Scientist: The target is a limonene-1,2-epoxide hydrolase family protein from Nocardioides: MTDSTVVVRDFLSLLENGRAAEAVEMLTPDAQWRNTGLPTLRGRRMRRVLLDLERRHIRFRADMHHLAADGDVVLTDRTDFLRIGRWEASFWVCGTFHVRAGRIELWDDHYAMGNVLAGSLVGLAKMVTRR

The starting minibinder is: MIVIKREDGAILIYVKGWLVFYKNGEWTNLKSPKKLSKKSKKALLEVAKNPENYTDEEVEEIIKA

Predicted complex (target, then binder):
Amino acid sequence: MTDSTVVVRDFLSLLENGRAAEAVEMLTPDAQWRNTGLPTLRGRRMRRVLLDLERRHIRFRADMHHLAADGDVVLTDRTDFLRIGRWEASFWVCGTFHVRAGRIELWDDHYAMGNVLAGSLVGLAKMVTRR
Amino acid sequence: MIVIKREDGAILIYVKGWLVFYKNGEWTNLKSPKKLSKKSKKALLEVAKNPENYTDEEVEEIIKA
Repeated sequence: MTDSTVVVRDFLSLLENGRAAEAVEMLTPDAQWRNTGLPTLRGRRMRRVLLDLERRHIRFRADMHHLAADGDVVLTDRTDFLRIGRWEASFWVCGTFHVRAGRIELWDDHYAMGNVLAGSLVGLAKMVTRR
Repeated sequence: MIVIKREDGAILIYVKGWLVFYKNGEWTNLKSPKKLSKKSKKALLEVAKNPENYTDEEVEEIIKA
């Protein structure tokens, strides 16, 4: 039996290492991806978006500060980084994952939209200054 | 029930689909627009101190109160 925390770590690691095609295989057929303030992506649309982000060279990294499970639910406390070319944004994320039979059925991230906007502007400023 | 206590004093509690976050003296419900009552906020601090003393059902009722 695969530990739910291992499933979540592996999934995020695959995305971080440009292996989105393998990452989407870790999703249930009707998996849902929720981000505060955005419409839920599910099933084939979720898969398509994850593959498209990689195809467009949008790089992802997560610093995992805390990770804990209760049965099928994994709670994560992360700092996420998104990079497009020389632009990089970072923001704190509290996310839950629901794992069923070794596959992710829900990825539900919570963050303040102001935090995301601020991180995006800092990233843009760094890109413009060539830092 | 999952309880995470951060080094900066922040607390996260997940239970039965509810996710609540404590920072700077204030509890916020991260999975619902429902505001937490003063009674819920006070009780949640005690839950965080002694999570082993509560069932998941008790904590859900505290959040919903």

All structures and binding outcomes here are computed predictions, not laboratory measurements.

The first round is I2E+I4L+L19M+K31R. The binder's Ile2 lies against target Ala68, Ala69, Asp70 and Leu75, its Ile4 against His66, Ala68 and Leu75, and its Leu19 against Leu75, Cys94 and His110. Its Lys31 contacts target Thr96 and His110 and forms a salt bridge with Asp108. Is the prediction a stronger binder, a weaker one, or no change?

Colleague: A much weaker predicted binder, so the starting design remains our reference, the best so far. No reliable complex emerges. Glutamate beside target Asp70 may be repelled, but any of the four changes could contribute.

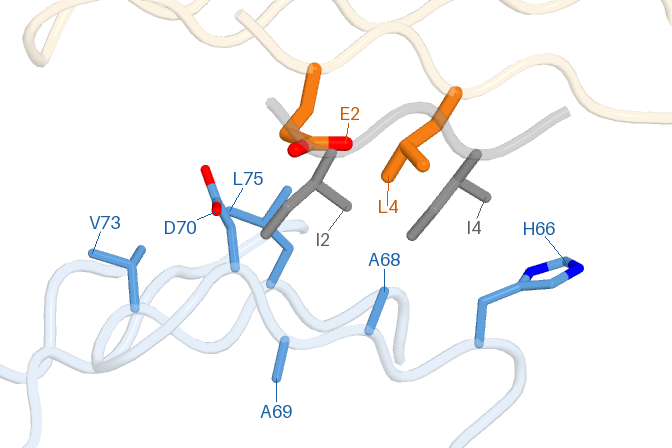
I2E and I4L near target His66, Ala68, Asp70 and Leu75, with old side chains gray, new ones orange and target residues blue. Here and below, any dashes link polar atoms that lie close in one sampled model; the text follows the consensus of the predictions, so the two can differ.

Scientist: Leu12, on the binder's second strand, rests against target Asp77 and Cys94. How does predicted binding shift, if at all, with L12Q?

Colleague: Sharply downward, and the binder can't be placed with confidence. Glutamine probably puts a polar amide where nonpolar packing is needed. Leucine stays.

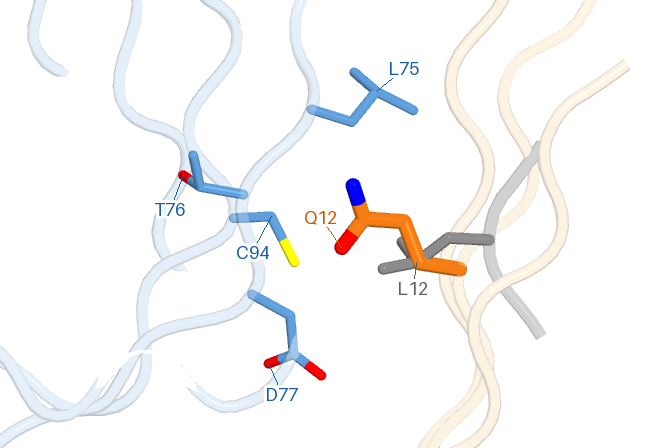
L12Q with target Leu75, Thr76, Asp77 and Cys94.

Scientist: Would R6Q+W18K+K41Q+K64L strengthen the modelled grip? Arg6, on the binder's first strand, touches target His66 and Trp92 and forms a salt bridge with Asp77. The binder's Trp18, on the third strand, and its helical Lys41 and Lys64 make no lasting target contact.

Colleague: Yes, predicted binding strengthens, and this becomes the reference. Binder Gln6 keeps target His66, loses Trp92 and hydrogen-bonds to Asp77. The other new residues stay off the interface. Target His110 gains a hydrogen bond from binder Lys31 and loses contact with binder Leu19. These contacts don't clearly explain the gain, and no single change can take the credit.

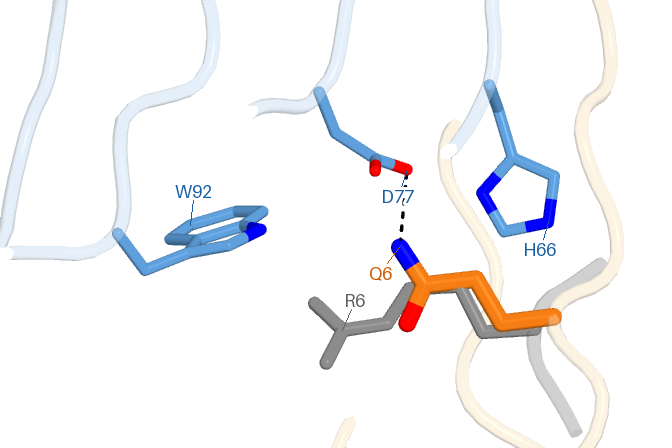
R6Q with target His66, Asp77 and Trp92.

Scientist: Take Q6K+L12Q+Y14M+L30M. The binder's Gln6 meets target His66 and Asp77, its Leu12 meets Asp77 and Cys94, and its Tyr14 covers Val73 and Thr96. Its loop residue Leu30 lies on target Cys94 and His110, with a backbone hydrogen bond to the latter. Does this set favour or disfavour computed binding?

Colleague: It strongly disfavours predicted binding, gives no dependable complex and is dropped. L12Q was very damaging alone and may be enough to explain this, so we learn little about the others.

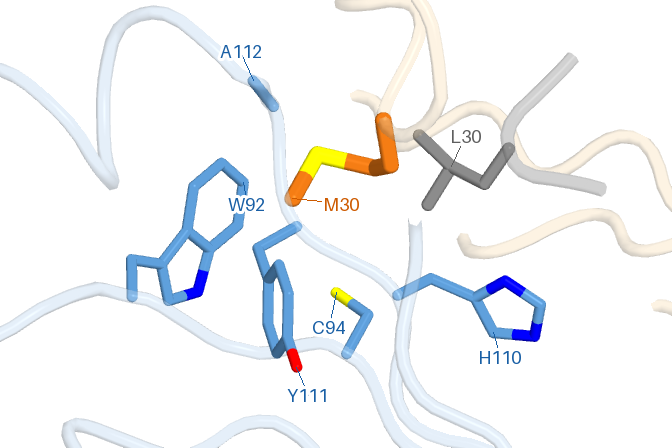
L30M with target Trp92, Cys94, His110, Tyr111 and Ala112.

Scientist: Phe21, on the binder's third strand, leans on target Trp92. Does F21G bring stronger predicted binding than the reference?

Colleague: No, predicted binding weakens greatly, with no convincing bound arrangement. Glycine removes the aromatic ring and may also loosen the strand. Phenylalanine stays.

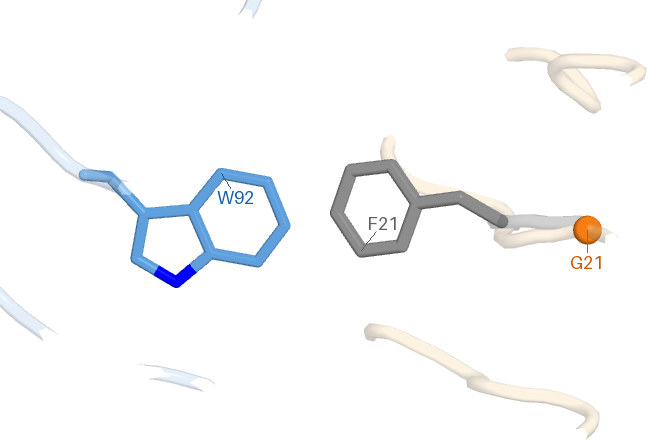
F21G overlaid on the reference pose, beside target Trp92.

Scientist: In Q6K+G17D+K18W+A43K, only binder Gln6 starts with steady contacts, to target His66 and Asp77. The binder's Gly17 is in a loop, Lys18 in a strand and Ala43 in a helix. Is modelled binding stronger, weaker or unchanged?

Colleague: Essentially no predicted change, so the reference holds. Binder Lys6 touches target His66 and makes a salt bridge with Asp77, while binder Asp17 just grazes target His98. The other two remain out of contact. Binder Leu19 regains target His110, but binder Lys31 loses its hydrogen bonds to Thr96 and His110. Gains and losses may cancel.

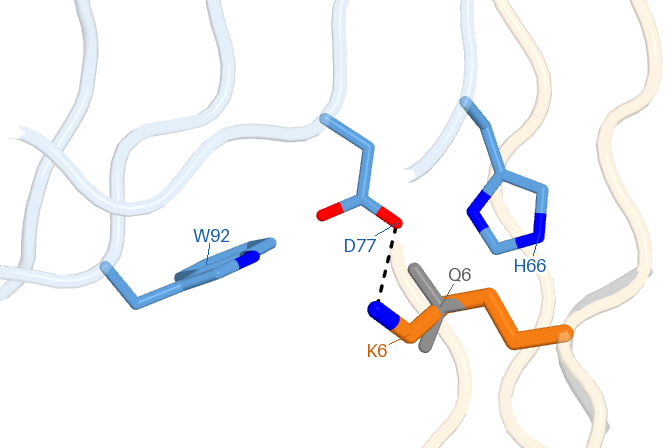
Q6K with target His66, Asp77 and Trp92.

Scientist: Q6R alone replaces the binder glutamine that touches target His66 and hydrogen-bonds to Asp77. Can you tell me how computed binding shifts, if at all?

Colleague: It shifts upward in the prediction, making this the reference. Binder Arg6 lies against target His66, Asp77 and Trp92 and restores the salt bridge, and binder Leu19 again meets target His110. Arginine's long side chain and flat, charged tip probably let it pair with the acid while reaching the tryptophan, which neither glutamine nor lysine does. Round three's gain thus seems to have come despite R6Q.

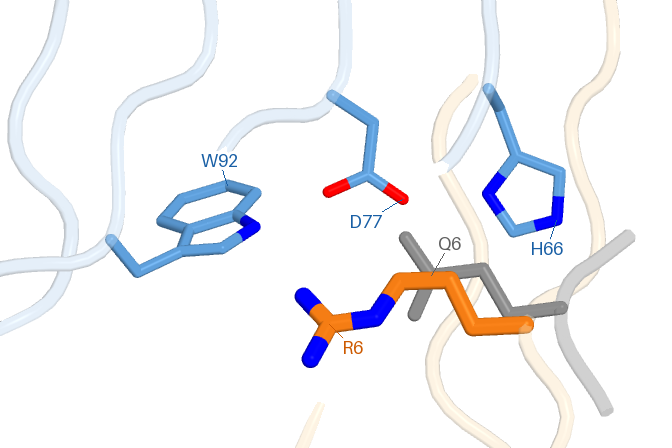
Q6R with target His66, Asp77 and Trp92.

Scientist: Asp56, in the binder's second helix, sits near the like charge of target Asp70. Would D56S tighten the predicted grip?

Colleague: No, modelled binding stays roughly where it was, and the change isn't kept. Binder Ser56 has no steady target contact, and binder Leu19 slips off target His110. The repulsion may have cost little to begin with.

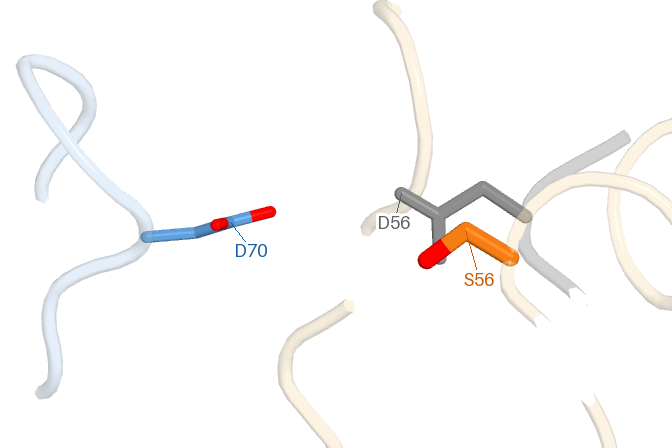
D56S with target Asp70.

Scientist: D56A replaces that same binder aspartate near target Asp70 with a small nonpolar residue. Comment on whether that favours or disfavours modelled binding.

Colleague: It is predicted to do neither, so aspartate stays. Binder Ala56 also has no lasting contact, and binder Leu19 again loses target His110. Both replacements suggest this charge matters little, perhaps because water screens it.

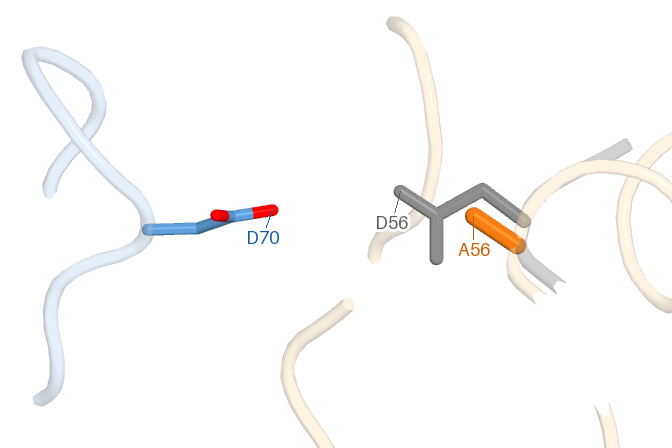
D56A with target Asp70.

Scientist: Leu19, on the binder's third strand, nestles among target Leu75, Cys94 and His110. Is L19F predicted to bind more strongly than the reference?

Colleague: No, computed binding is far weaker, and no trustworthy placement is found. Phenylalanine is still hydrophobic, so its larger, rigid ring probably doesn't fit. Leucine is retained.

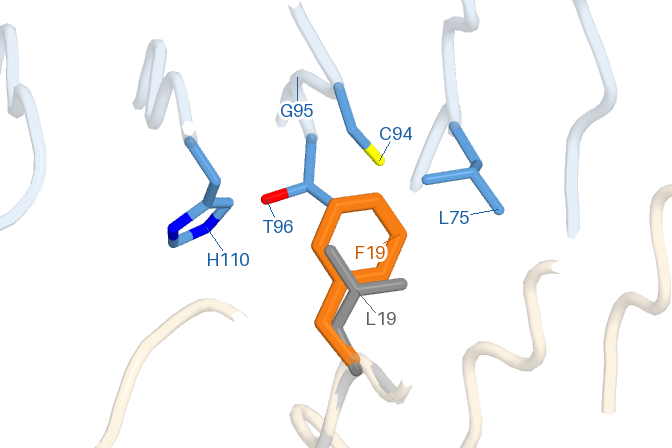
L19F overlaid on the reference pose, with target Leu75, Cys94, Thr96 and His110.

Scientist: Binder Arg6 touches target His66 and Trp92 and pairs with Asp77. Where would you sort R6E by predicted binding: stronger, weaker or unchanged?

Colleague: Far weaker in the prediction, without a well-defined complex. Reversing the charge probably turns attraction to target Asp77 into repulsion. Arginine stays.

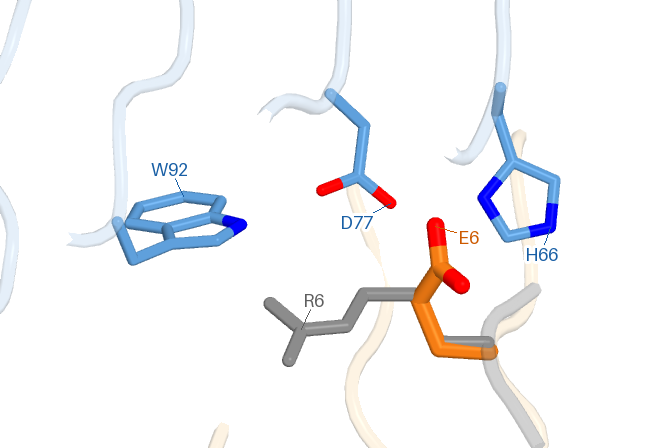
R6E overlaid on the reference pose, with target His66, Asp77 and Trp92.

Scientist: Ile2, on the binder's first strand, covers target Ala68, Ala69, Asp70 and Leu75. Which way, if any, does I2T move computed binding?

Colleague: Predicted binding falls steeply, so isoleucine stays. Binder Thr2 reaches only target Leu75. The binder also loses Met1's backbone hydrogen bond to target Asp70, its Arg6 contact with target His66 and its Leu19 contact with target Leu75. The smaller, more polar threonine seems unable to seat this edge of the sheet.

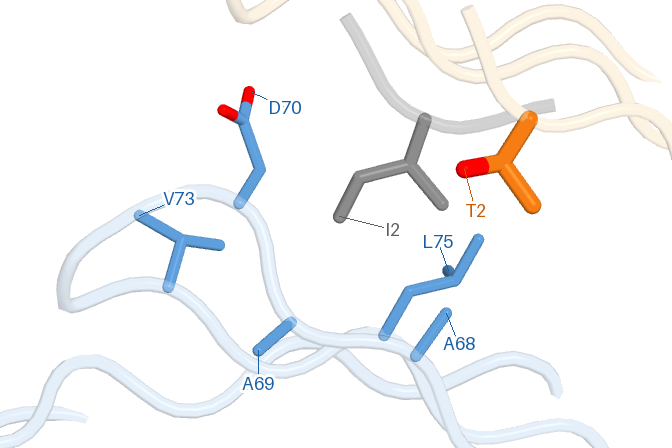
I2T with target Ala68, Ala69, Asp70, Val73 and Leu75.

Scientist: Would L12Y+L19K+L30Y+K31L strengthen the predicted hold? The binder's Leu12 now touches target Asp77, Trp92 and Cys94. Its Leu19 and Leu30 share target Cys94 and His110, and its Lys31 hydrogen-bonds to target Thr96 and His110 and pairs with Asp108.

Colleague: No, the modelled hold is much weaker, and the reference stands. With the binder's position uncertain, I can only suggest causes: crowding by the tyrosines, a buried charge at binder position 19, or the lost salt bridge.

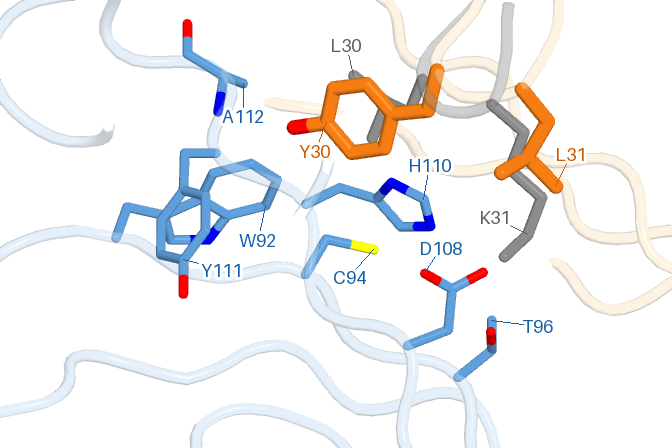
L30Y and K31L overlaid on the reference pose, with target Cys94, Thr96, Asp108 and His110.

Scientist: Consider E7S+F21H+N53K+I63L. Binder Phe21 now touches target Trp92 and Ala112. The binder's Glu7 and Asn53, in loops, and Ile63, in a helix, have no steady target contact. Is the set favourable or unfavourable?

Colleague: Unfavourable for predicted binding, though less so than F21G, and it isn't kept. Binder His21 retains target Trp92 but loses Ala112, and the others stay off the interface. A smaller, more polar ring may only partly replace phenylalanine, but the accompanying changes could matter too.

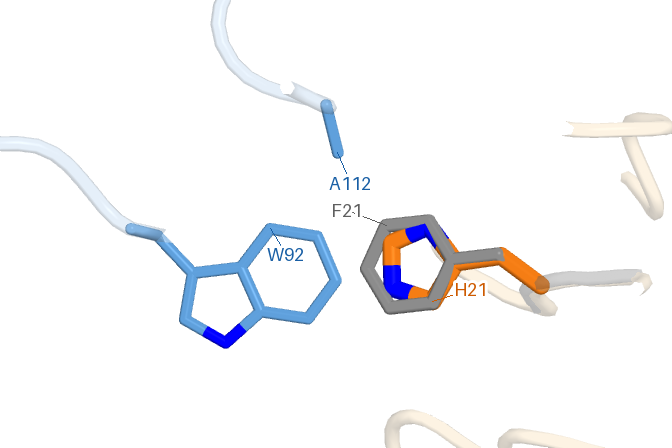
F21H with target Trp92 and Ala112.

Scientist: Does I2M+L19E+F21Y+L30F give stronger predicted binding than the reference? The binder's Ile2 lies on target Ala68 to Asp70 and Leu75, and its Phe21 on Trp92 and Ala112. Its Leu19 and Leu30 meet target Cys94 and His110, with the former also on Leu75.

Colleague: No, binding is expected to weaken greatly, so the reference remains. There is no credible complex to inspect. Burying glutamate at binder position 19 is a plausible cause, but this round doesn't isolate it.

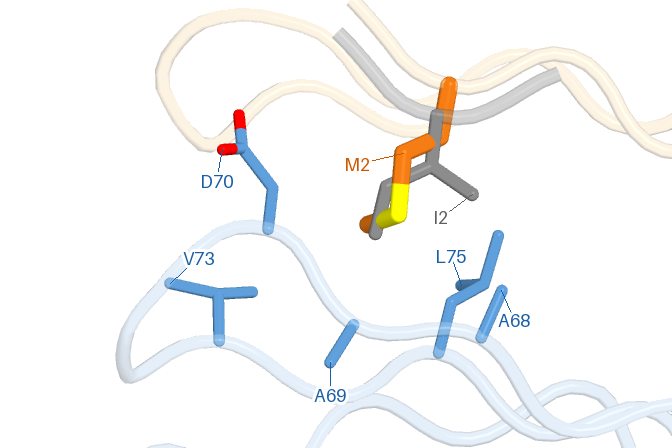
I2M with target Ala68, Ala69, Asp70, Val73 and Leu75.

Scientist: In R6H+L12M+K31I+D56M, binder Arg6 and Leu12 start out sharing target Asp77 and Trp92. Binder Lys31 engages target Thr96, Asp108 and His110, and binder Asp56 is near target Asp70. Is the prediction a stronger binder, a weaker binder or no change?

Colleague: A much weaker predicted binder, with no reliable bound position, so it is set aside. Losing the positive partners of both target Asp77 and Asp108 could explain it, though the methionines may contribute.

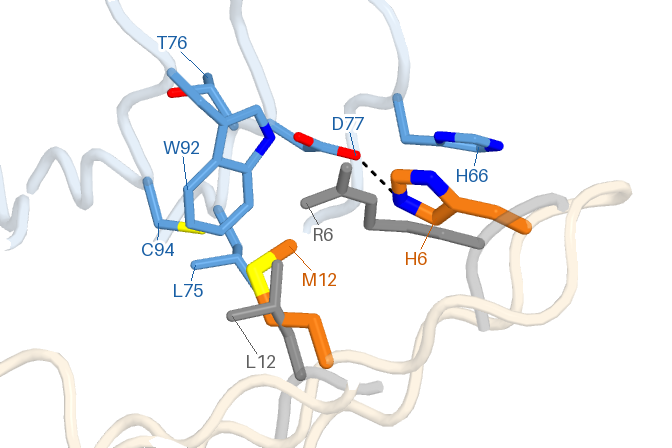
L12M and R6H with target His66, Leu75, Asp77, Trp92 and Cys94.

Scientist: Which design is best overall?

Colleague: The reference from round seven: MIVIKREDGAILIYVKGKLVFYKNGEWTNLKSPKKLSKKSQKALLEVAKNPENYTDEEVEEIILA

It differs from the start by W18K+K41Q+K64L, and is predicted to bind far better, with a confidently modelled interface. None of those three residues steadily touches the target, so direct contacts don't explain the gain, and their separate effects are unknown.

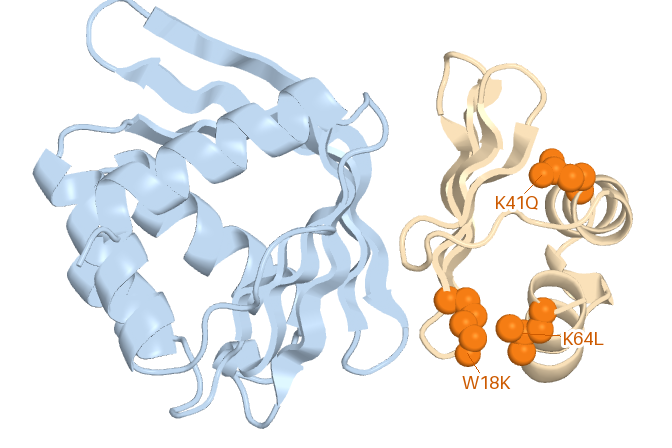
The final complex, with the target pale blue, the binder pale orange and side chains that differ from the start as orange spheres.

Scientist: What does this target want from a binder?

Colleague: The predictions favour closely fitted nonpolar side chains across the target's strands. That means isoleucine at binder position 2, by target Ala68 and Leu75; leucines at binder positions 12 and 19, around target Cys94; and phenylalanine at binder position 21, against target Trp92. They also favour arginine at binder position 6, reaching both target Asp77 and Trp92. The binder's Ile4, Tyr14 and Leu30 add packing, and its Lys31 pairs with target Asp108, though these were only changed in groups.

The predictions argue against polar replacements at binder positions 2 and 12, a bulky ring at 19, losing the ring at 21, and an acid at 6. Removing the charge at binder position 56 offers no evident benefit, while changes away from the interface can improve predicted binding.